# Nanobody substitutions against an ABM domain-containing protein

The target is an ABM domain-containing protein from the Terrabacteria group.

Target sequence: MYGTVARIRPKPGQEKAIVALQEEWSKTRKPKAKGAIAGYLYKLDKKPDEMVLVAVFQDKKTYMANADDPEQDRWYRRFRALLQADPVWEDGEVIAGG

Starting nanobody, numbered sequentially along the chain: EVQLVESGGGLVQAGGSLRLSCAASGSISDFRLQRWYRQAPGKQRELVASIRILGTTEYVDSVKGRFTISRDNAENTLYLQMNSLKPEDTAVYYCWDIPLRGDYPEYWGQGTQVTVSS

Backbone model:
């Protein structure tokens, strides 16, 4: 399994919009994103202006294929418009889990 | 930040071939869209070819079957193989790179001249 742990900084007042975009991704994109396993959006207790996006795919190839898809690009542009800065992507292989 | 440097341009007779190279340096991302553009004298810059993260390519109709975009990710180099060149291919050729997953900054090379004589 392969994926990312990304830190994001939403624009003030845009938390509900980001949640709605993540829910839209889960309903409309995930069924078409081959190899997508899980996605989570965390609201951080001690950093209320930050969230963490976790995405898990079957392997690096399926993770990269999602990033290559023009429909993912269109979704991401809407997502990026709600952020103060670029996400900090920490991509990696899942080496243990439950 | 990304810097792009084209090379391989020159003067060639119609029907000939050239291979353009675009070396990328700086903060290179695996998540990027890459293209070749060209600009003929007195014309606007036009798309020639593009290549996506997993290698899907697109070409403008006038070059299909004659030009091939490719890359070497280990060398961070983008290529344009140009075969069966015609005088109408005469232009300055530019490489273009846009990192995905950010705010979509566009990076351009300085250009390399291709001149096709009849």
């Amino acid at each position: 399994m392969y994926g990312t742990v990304a830190r994001i900084r939403p624009k003030p007042g845009q938390e509900k919009a980001i949640v709605a975009l993540q829910e839209e991704w889960s309903k409309t994109r995930k069924p078409k994103a081959k190899g997508a396993i899980a996605g989570y959006l965390y609201k951080l207790d001690k950093k209320p202006d930050e969230m963490v996006l976790v995405a898990v795919f079957q392997d690096k190839k399926t993770y990269m294929a999602n990033a290559d898809d023009p429909e993912q690009d269109r979704w991401y542009r809407r997502f990026r418009a709600l952020l103060q800065a670029d996400p900090v992507w920490e991509d990696g292989e899942v080496i243990a889990g439950g | 930040e990304v810097q792009l440097v084209e090379s391989g341009g020159g003067l060639v007779q119609a029907g000939g071939s050239l291979r353009l190279s675009c070396a990328a340096s700086g903060s290179i991302s695996d998540f990027r869209l890459q293209r070749w553009y060209r600009q003929a004298p007195g014309k606007q810059r036009e798309l020639v070819a593009s290549i996506r993260i997993l290698g899907t390519t697109e070409y403008v109709d006038s070059v299909k079957g004659r030009f091939t975009i490719s890359r070497d990710n280990a060398e961070n180099t983008l290529y344009l193989q140009m075969n069966s060149l015609k005088p109408e291919d005469t232009a300055v050729y530019y490489c273009w790179d846009i990192p995905l997953r950010g705010d979509y900054p566009e990076y351009w090379g300085q250009g390399t001249q291709v001149t096709v004589s009849s």

All structures and outcomes here come from computation, not from experiments.

## D30->H, L54->T, G102->F and D103->Q

The predicted outcome for target engagement is a large loss, so the starting nanobody remains the template. In it, D30 (CDR1) grazes target M64, and L54 (CDR2) lies against target M64, A65 and D68. In CDR3, the backbones of G102 and D103 hydrogen-bond to target Y76 and D86, respectively. The mutant cannot be placed reliably, and no single substitution can be blamed.

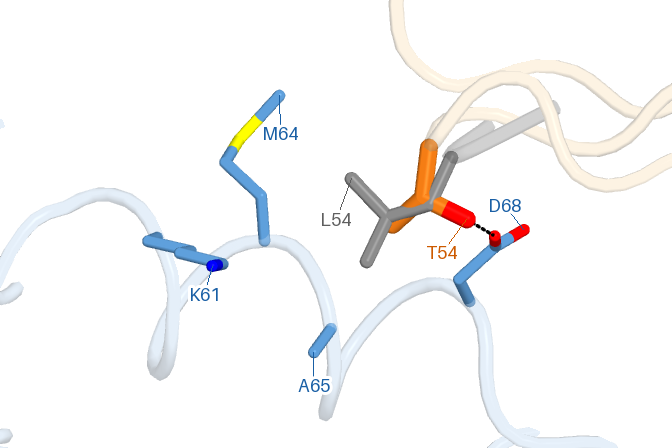
L54->T near target K61, M64, A65 and D68, with the old side chain gray, the new one orange and target residues blue. Only one of the repeated predictions is pictured each time, with dashes for its possible hydrogen bonds; only those that persist from model to model count as bonds in the text.

## F31->Y, I53->V, I98->Y and D103->S

Between the template and this mutant, the better predicted binder is the mutant, which becomes the template. In CDR3, I98 has no steady contact, whereas Y98 rests against target D73 and R77 and hydrogen-bonds to both. The binder's Y104 meanwhile loses D73. S103 removes a negative charge beside target D86, keeps the backbone hydrogen bond to it and adds one to R77.

Y31 covers target Y63, M64 and A67 just as F31 does, and V53 keeps target D68 but lets go of A67. The CDR3 substitutions are the likeliest helpers, though none is tested alone.

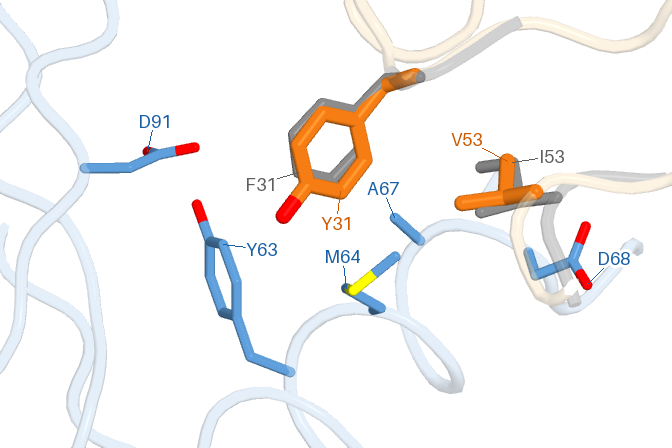
F31->Y and I53->V near target Y63, M64, A67, D68 and D91.

## R52->K and P105->R

Predicted affinity improves, and both substitutions join the template. K52 in CDR2 still touches target D68 and hydrogen-bonds to its backbone, but lacks the arginine's salt bridge. Neither residue at CDR3 position 105 makes steady contact. Nearby, the binder's Y104 gains target R80, while its P99 and G102 lose backbone hydrogen bonds to R77. These contacts do not explain the gain.

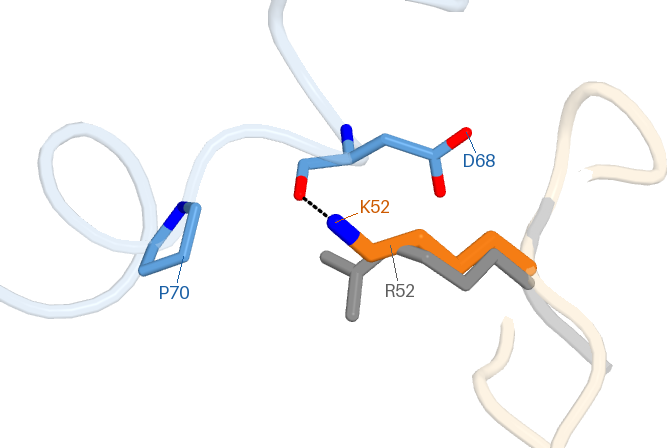
R52->K beside target D68 and P70.

## I28->V

The predicted effect on binding is essentially nil, and the template keeps I28. Neither side chain at this CDR1 position touches the target steadily, so trimming one carbon presumably changes little.

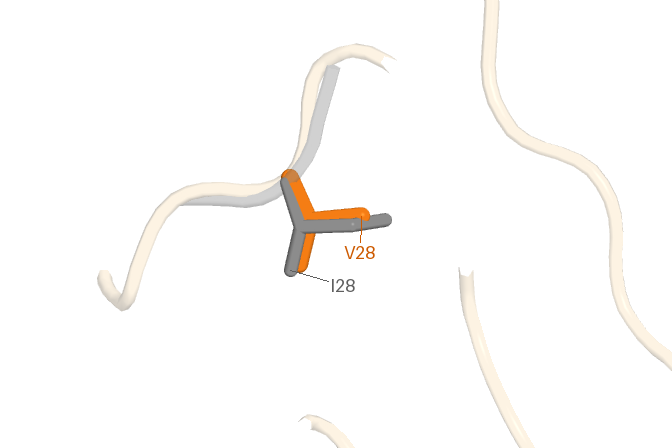
I28->V, with no target residue near enough to draw.

## R101->V and G102->L

With this pair, the binder is predicted to hold the target far less firmly, and the template stands. Its R101 hydrogen-bonds to target Y63, lies against W89 and forms a salt bridge with D91, while its backbone bonds to Y76 and W89. Valine has neither the reach nor the charge for those side-chain interactions, and leucine may restrict a backbone that glycine leaves flexible. Either could matter, and the mutant has no dependable placement to inspect.

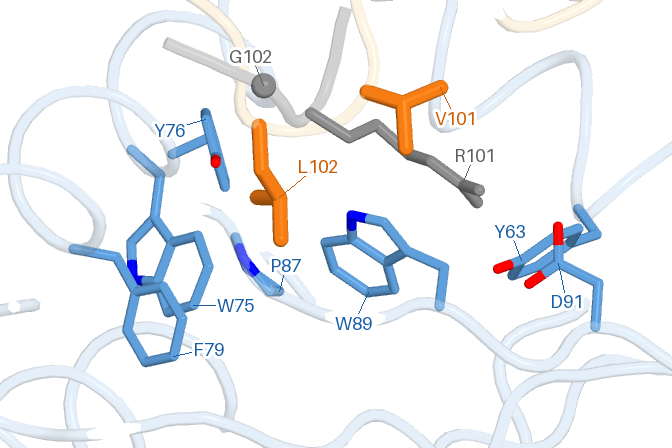
R101->V and G102->L laid onto the template's pose, near target Y63, Y76, W89 and D91.

## Y31->F and Y98->K

The modelled outcome is a loss, so both tyrosines stay. F31 keeps the same contacts with target Y63, M64 and A67. K98 trades the tyrosine's hydrogen bonds for a salt bridge with target D73, but also brings a positive charge near target R77. A neutral hydroxyl can serve an acid and a base together, which may suit this spot better than a charge. The binder's K52 also loses its hydrogen bond to target D68.

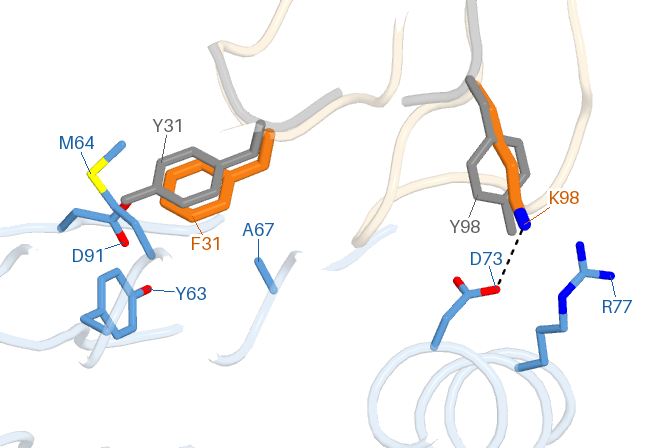
Y31->F and Y98->K near target Y63, M64, A67, D73, R77 and D91.

## L100->F and S103->I

The template is by far the better predicted binder of the two and is kept. Its L100 in CDR3 only brushes target A67, D68 and D73, while F100 makes fuller contact with A67 and D73. I103 preserves the backbone hydrogen bond to target D86. The binder's K52 loses its bond to target D68, but the contacts hardly account for so large a drop.

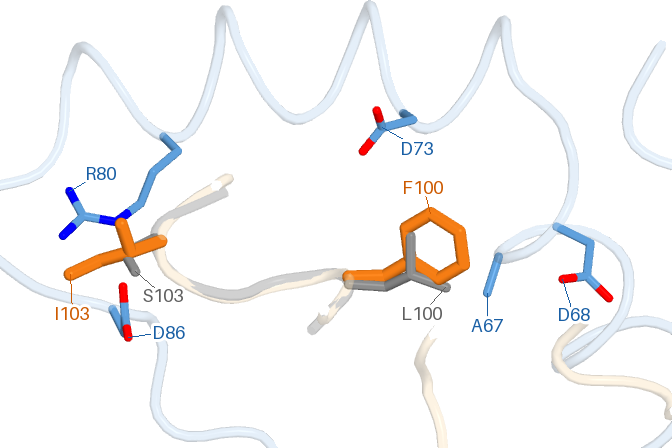
L100->F and S103->I near target A67, D68, D73, R80 and D86.

## L100->P

Predicted affinity worsens, and leucine stays. P100 just skims target A67 and D73. The binder's Y31 leaves target A67 and gains a hydrogen bond to D91, while its K52 again loses the bond to target D68. This suggests that position 100 influences how the neighboring loops sit, despite its own light contact.

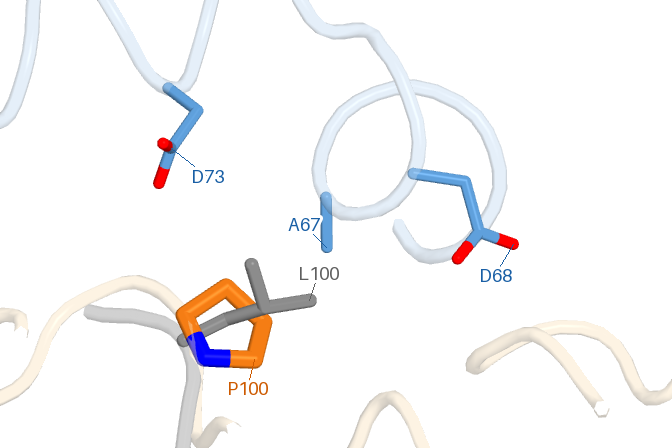
L100->P beside target A67, D68 and D73.

## R101->M

The computed effect on binding is strongly unfavorable, so arginine stays. M101 keeps the backbone hydrogen bonds to target Y76 and W89 and nestles against both rings. What disappears is the hydrogen bond to target Y63 and the salt bridge with D91. Because this substitution is made alone, it is good evidence that a long nonpolar chain is insufficient and that arginine's charged tip matters.

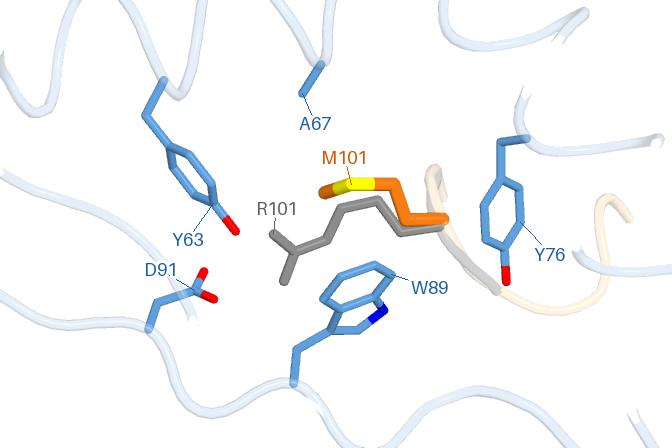
R101->M among target Y63, A67, Y76, W89 and D91.

## L33->F and R101->L

This mutant is expected to hold the target much less firmly, and neither substitution is kept. The template's L33 in CDR1 makes only glancing contact with target D68. Leucine at 101, like methionine, offers nothing polar to target Y63 or D91. That could be enough, but the mutant's position is too uncertain to judge what F33 does.

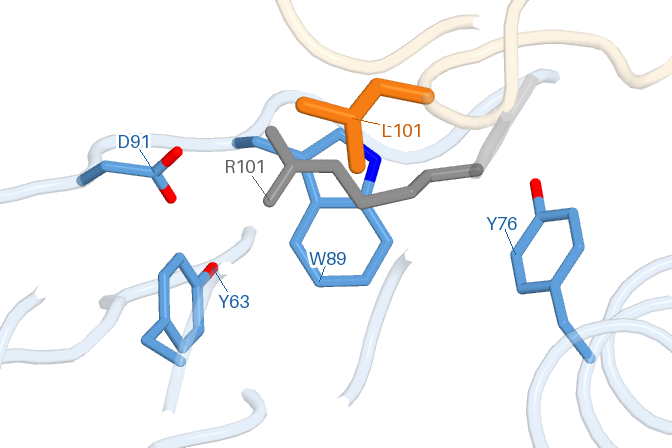
R101->L laid onto the template's pose, near target Y63, Y76, W89 and D91.

## Y98->F, R101->K, G102->L and S103->T

The predicted outcome is a heavy loss, leaving the template unchanged. F98 lacks the hydroxyl available for bonding to target D73 and R77. K101 keeps a positive charge but not arginine's flat, branched hydrogen-bonding group. L102 and T103 add bulk where the backbone meets target Y76 and D86. No trustworthy complex emerges, and this combination cannot show whether lysine alone would serve at 101.

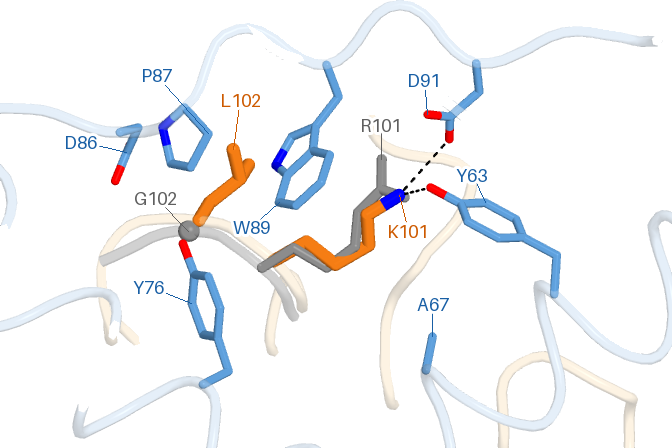
R101->K and G102->L near target Y63, Y76, D86, W89 and D91.

## L100->V

Of the two, the template is predicted to bind better, so it retains L100. The shorter valine grazes only target A67, giving up the light contacts with D68 and D73. As in the proline and phenylalanine mutants, the binder's K52 loses its hydrogen bond to target D68. Leucine's particular shape may help keep CDR2 seated.

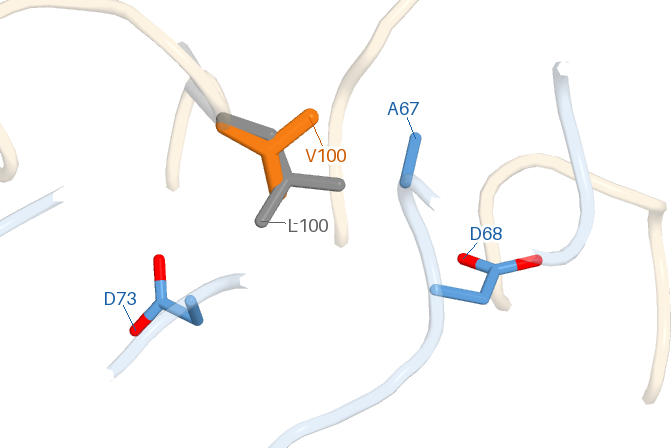
L100->V beside target A67, D68 and D73.

## Y104->G

Modelled affinity improves, and G104 enters the template. Y104 in CDR3 leans on target R77 and R80. Glycine gives up that side-chain contact and instead makes a backbone hydrogen bond to R77. The gain belongs to this substitution alone, plausibly because a smaller, more flexible residue lets the main chain approach the target helix.

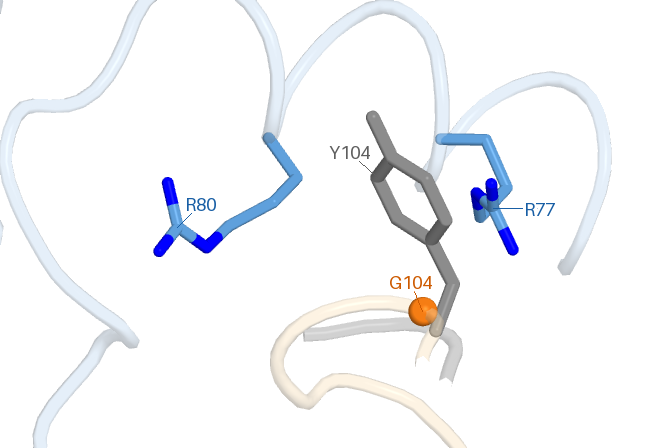
Y104->G beside target R77 and R80.

## Y98->F, G102->D, S103->K and G104->S

The predicted effect is very unfavorable, and all four are dropped. F98 and S104 make no steady contact, so their positions lose the hydrogen bonds to target D73 and R77. D102 loses the backbone bond to target Y76 and puts a negative charge near D86. K103 keeps its backbone bond to D86 and reaches target R80, but the binder's R101 loses its backbone bond to target W89. The damage looks spread across CDR3, and a new salt bridge from binder D30 to target K60 does not offset it.

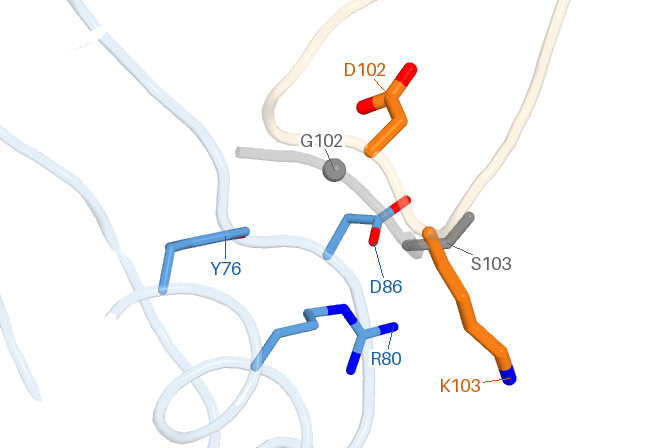
G102->D and S103->K near target Y76, R80 and D86.

## L100->M and G102->Q

With these, the binder is predicted to hold the target less firmly, and the template stands. L100 now sits against both target A67 and D73, whereas M100 keeps only D73. Q102 retains the backbone bond to target Y76 and adds contact with D86. The binder's K52 loses its bond to target D68, as with the other replacements of L100, though Q102 may also contribute to the decline.

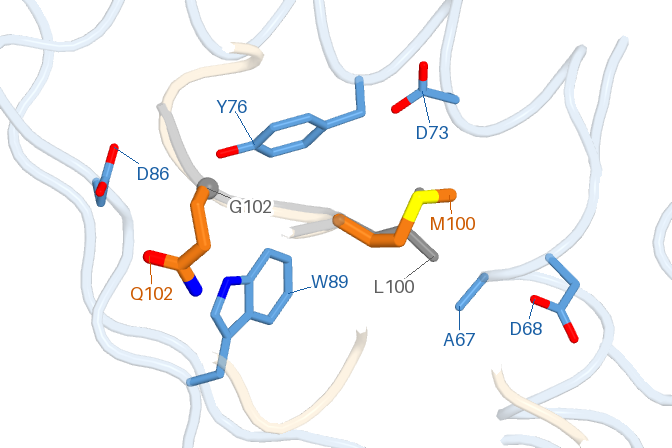
L100->M and G102->Q near target A67, D68, D73, Y76, D86 and W89.

## Y98->I and R101->G

The computed outcome is a large loss, and neither substitution is carried forward. Isoleucine cannot replace the tyrosine's hydrogen bonds to target D73 and R77, and glycine removes the whole side chain that reaches target Y63 and D91. With both anchors gone, it is unsurprising that the model finds no convincing binding position.

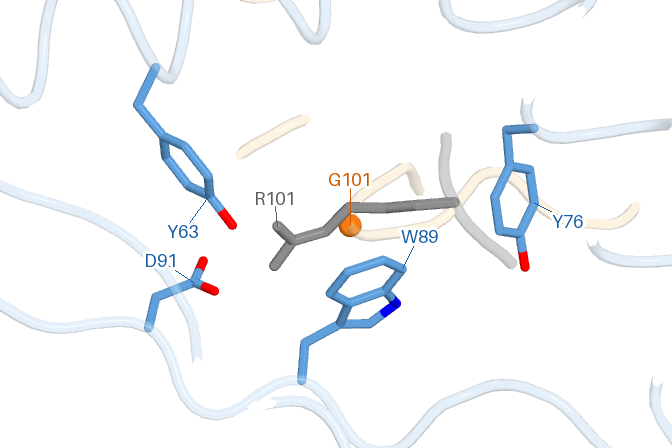
R101->G laid onto the template's pose, near target Y63, Y76, W89 and D91.

## L54->W and Y98->K

The template is the far better predicted binder and stays. W54 keeps the backbone bond to target D68 and the contact with M64, but touches K61 instead of A65. K98 again lies near the like-charged target R77, this time without a salt bridge to D73. The binder's L100 also loses target D73, and its K52 loses the bond to target D68. Losing the tyrosine is a likely cause, but tryptophan's share is unknown.

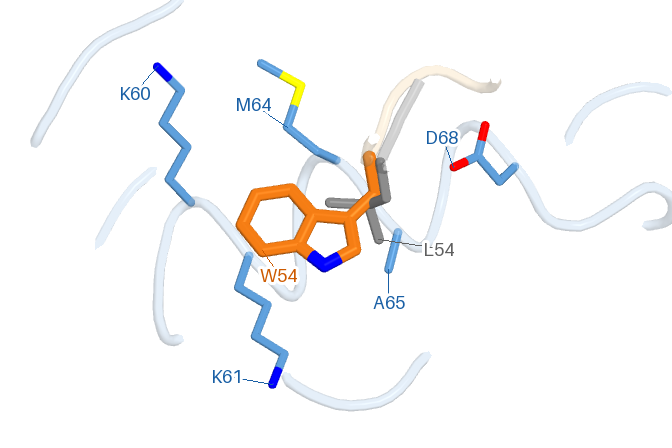
L54->W near target K60, K61, M64, A65 and D68.

## What the predictions favor

The best design overall is the Y104->G mutant, which carries F31->Y, R52->K, I53->V, I98->Y, D103->S, Y104->G and P105->R. It is predicted to bind far better than the starting nanobody, with a confidently modelled interface.

Final sequence: EVQLVESGGGLVQAGGSLRLSCAASGSISDYRLQRWYRQAPGKQRELVASIKVLGTTEYVDSVKGRFTISRDNAENTLYLQMNSLKPEDTAVYYCWDYPLRGSGREYWGQGTQVTVSS

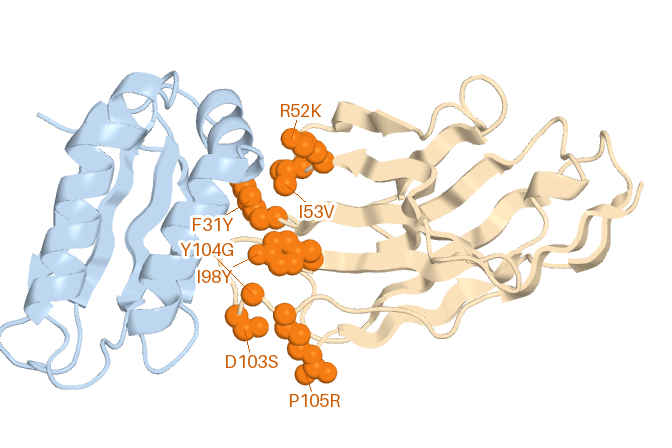
The whole final complex, with the target pale blue, the binder pale orange and side chains that differ from the start as orange spheres.

The predictions most clearly favor arginine at binder position 101, lying against target Y76 and W89 while bonding to Y63 and D91. Every mutant that replaces it fares far worse. At 98 they favor tyrosine, which engages both target D73 and R77, although that evidence comes only from combined substitutions. At 100, leucine against target A67 and D73 does better than proline or valine.

Binder positions 102 to 104 work through backbone hydrogen bonds to target Y76, D86 and R77, and the small glycine-serine-glycine run is preferred, with the firmest evidence at 104. On the other side, the best design keeps an aromatic ring at 31 over target Y63, M64 and A67, and leucine at 54 against M64 and A65. Its K52, V53 and L54 all hydrogen-bond to target D68.

The models argue against stripping the polar groups from binder positions 98 and 101, adding bulk at 102 to 104, or placing a positive charge near target R77 or a negative one near target D86.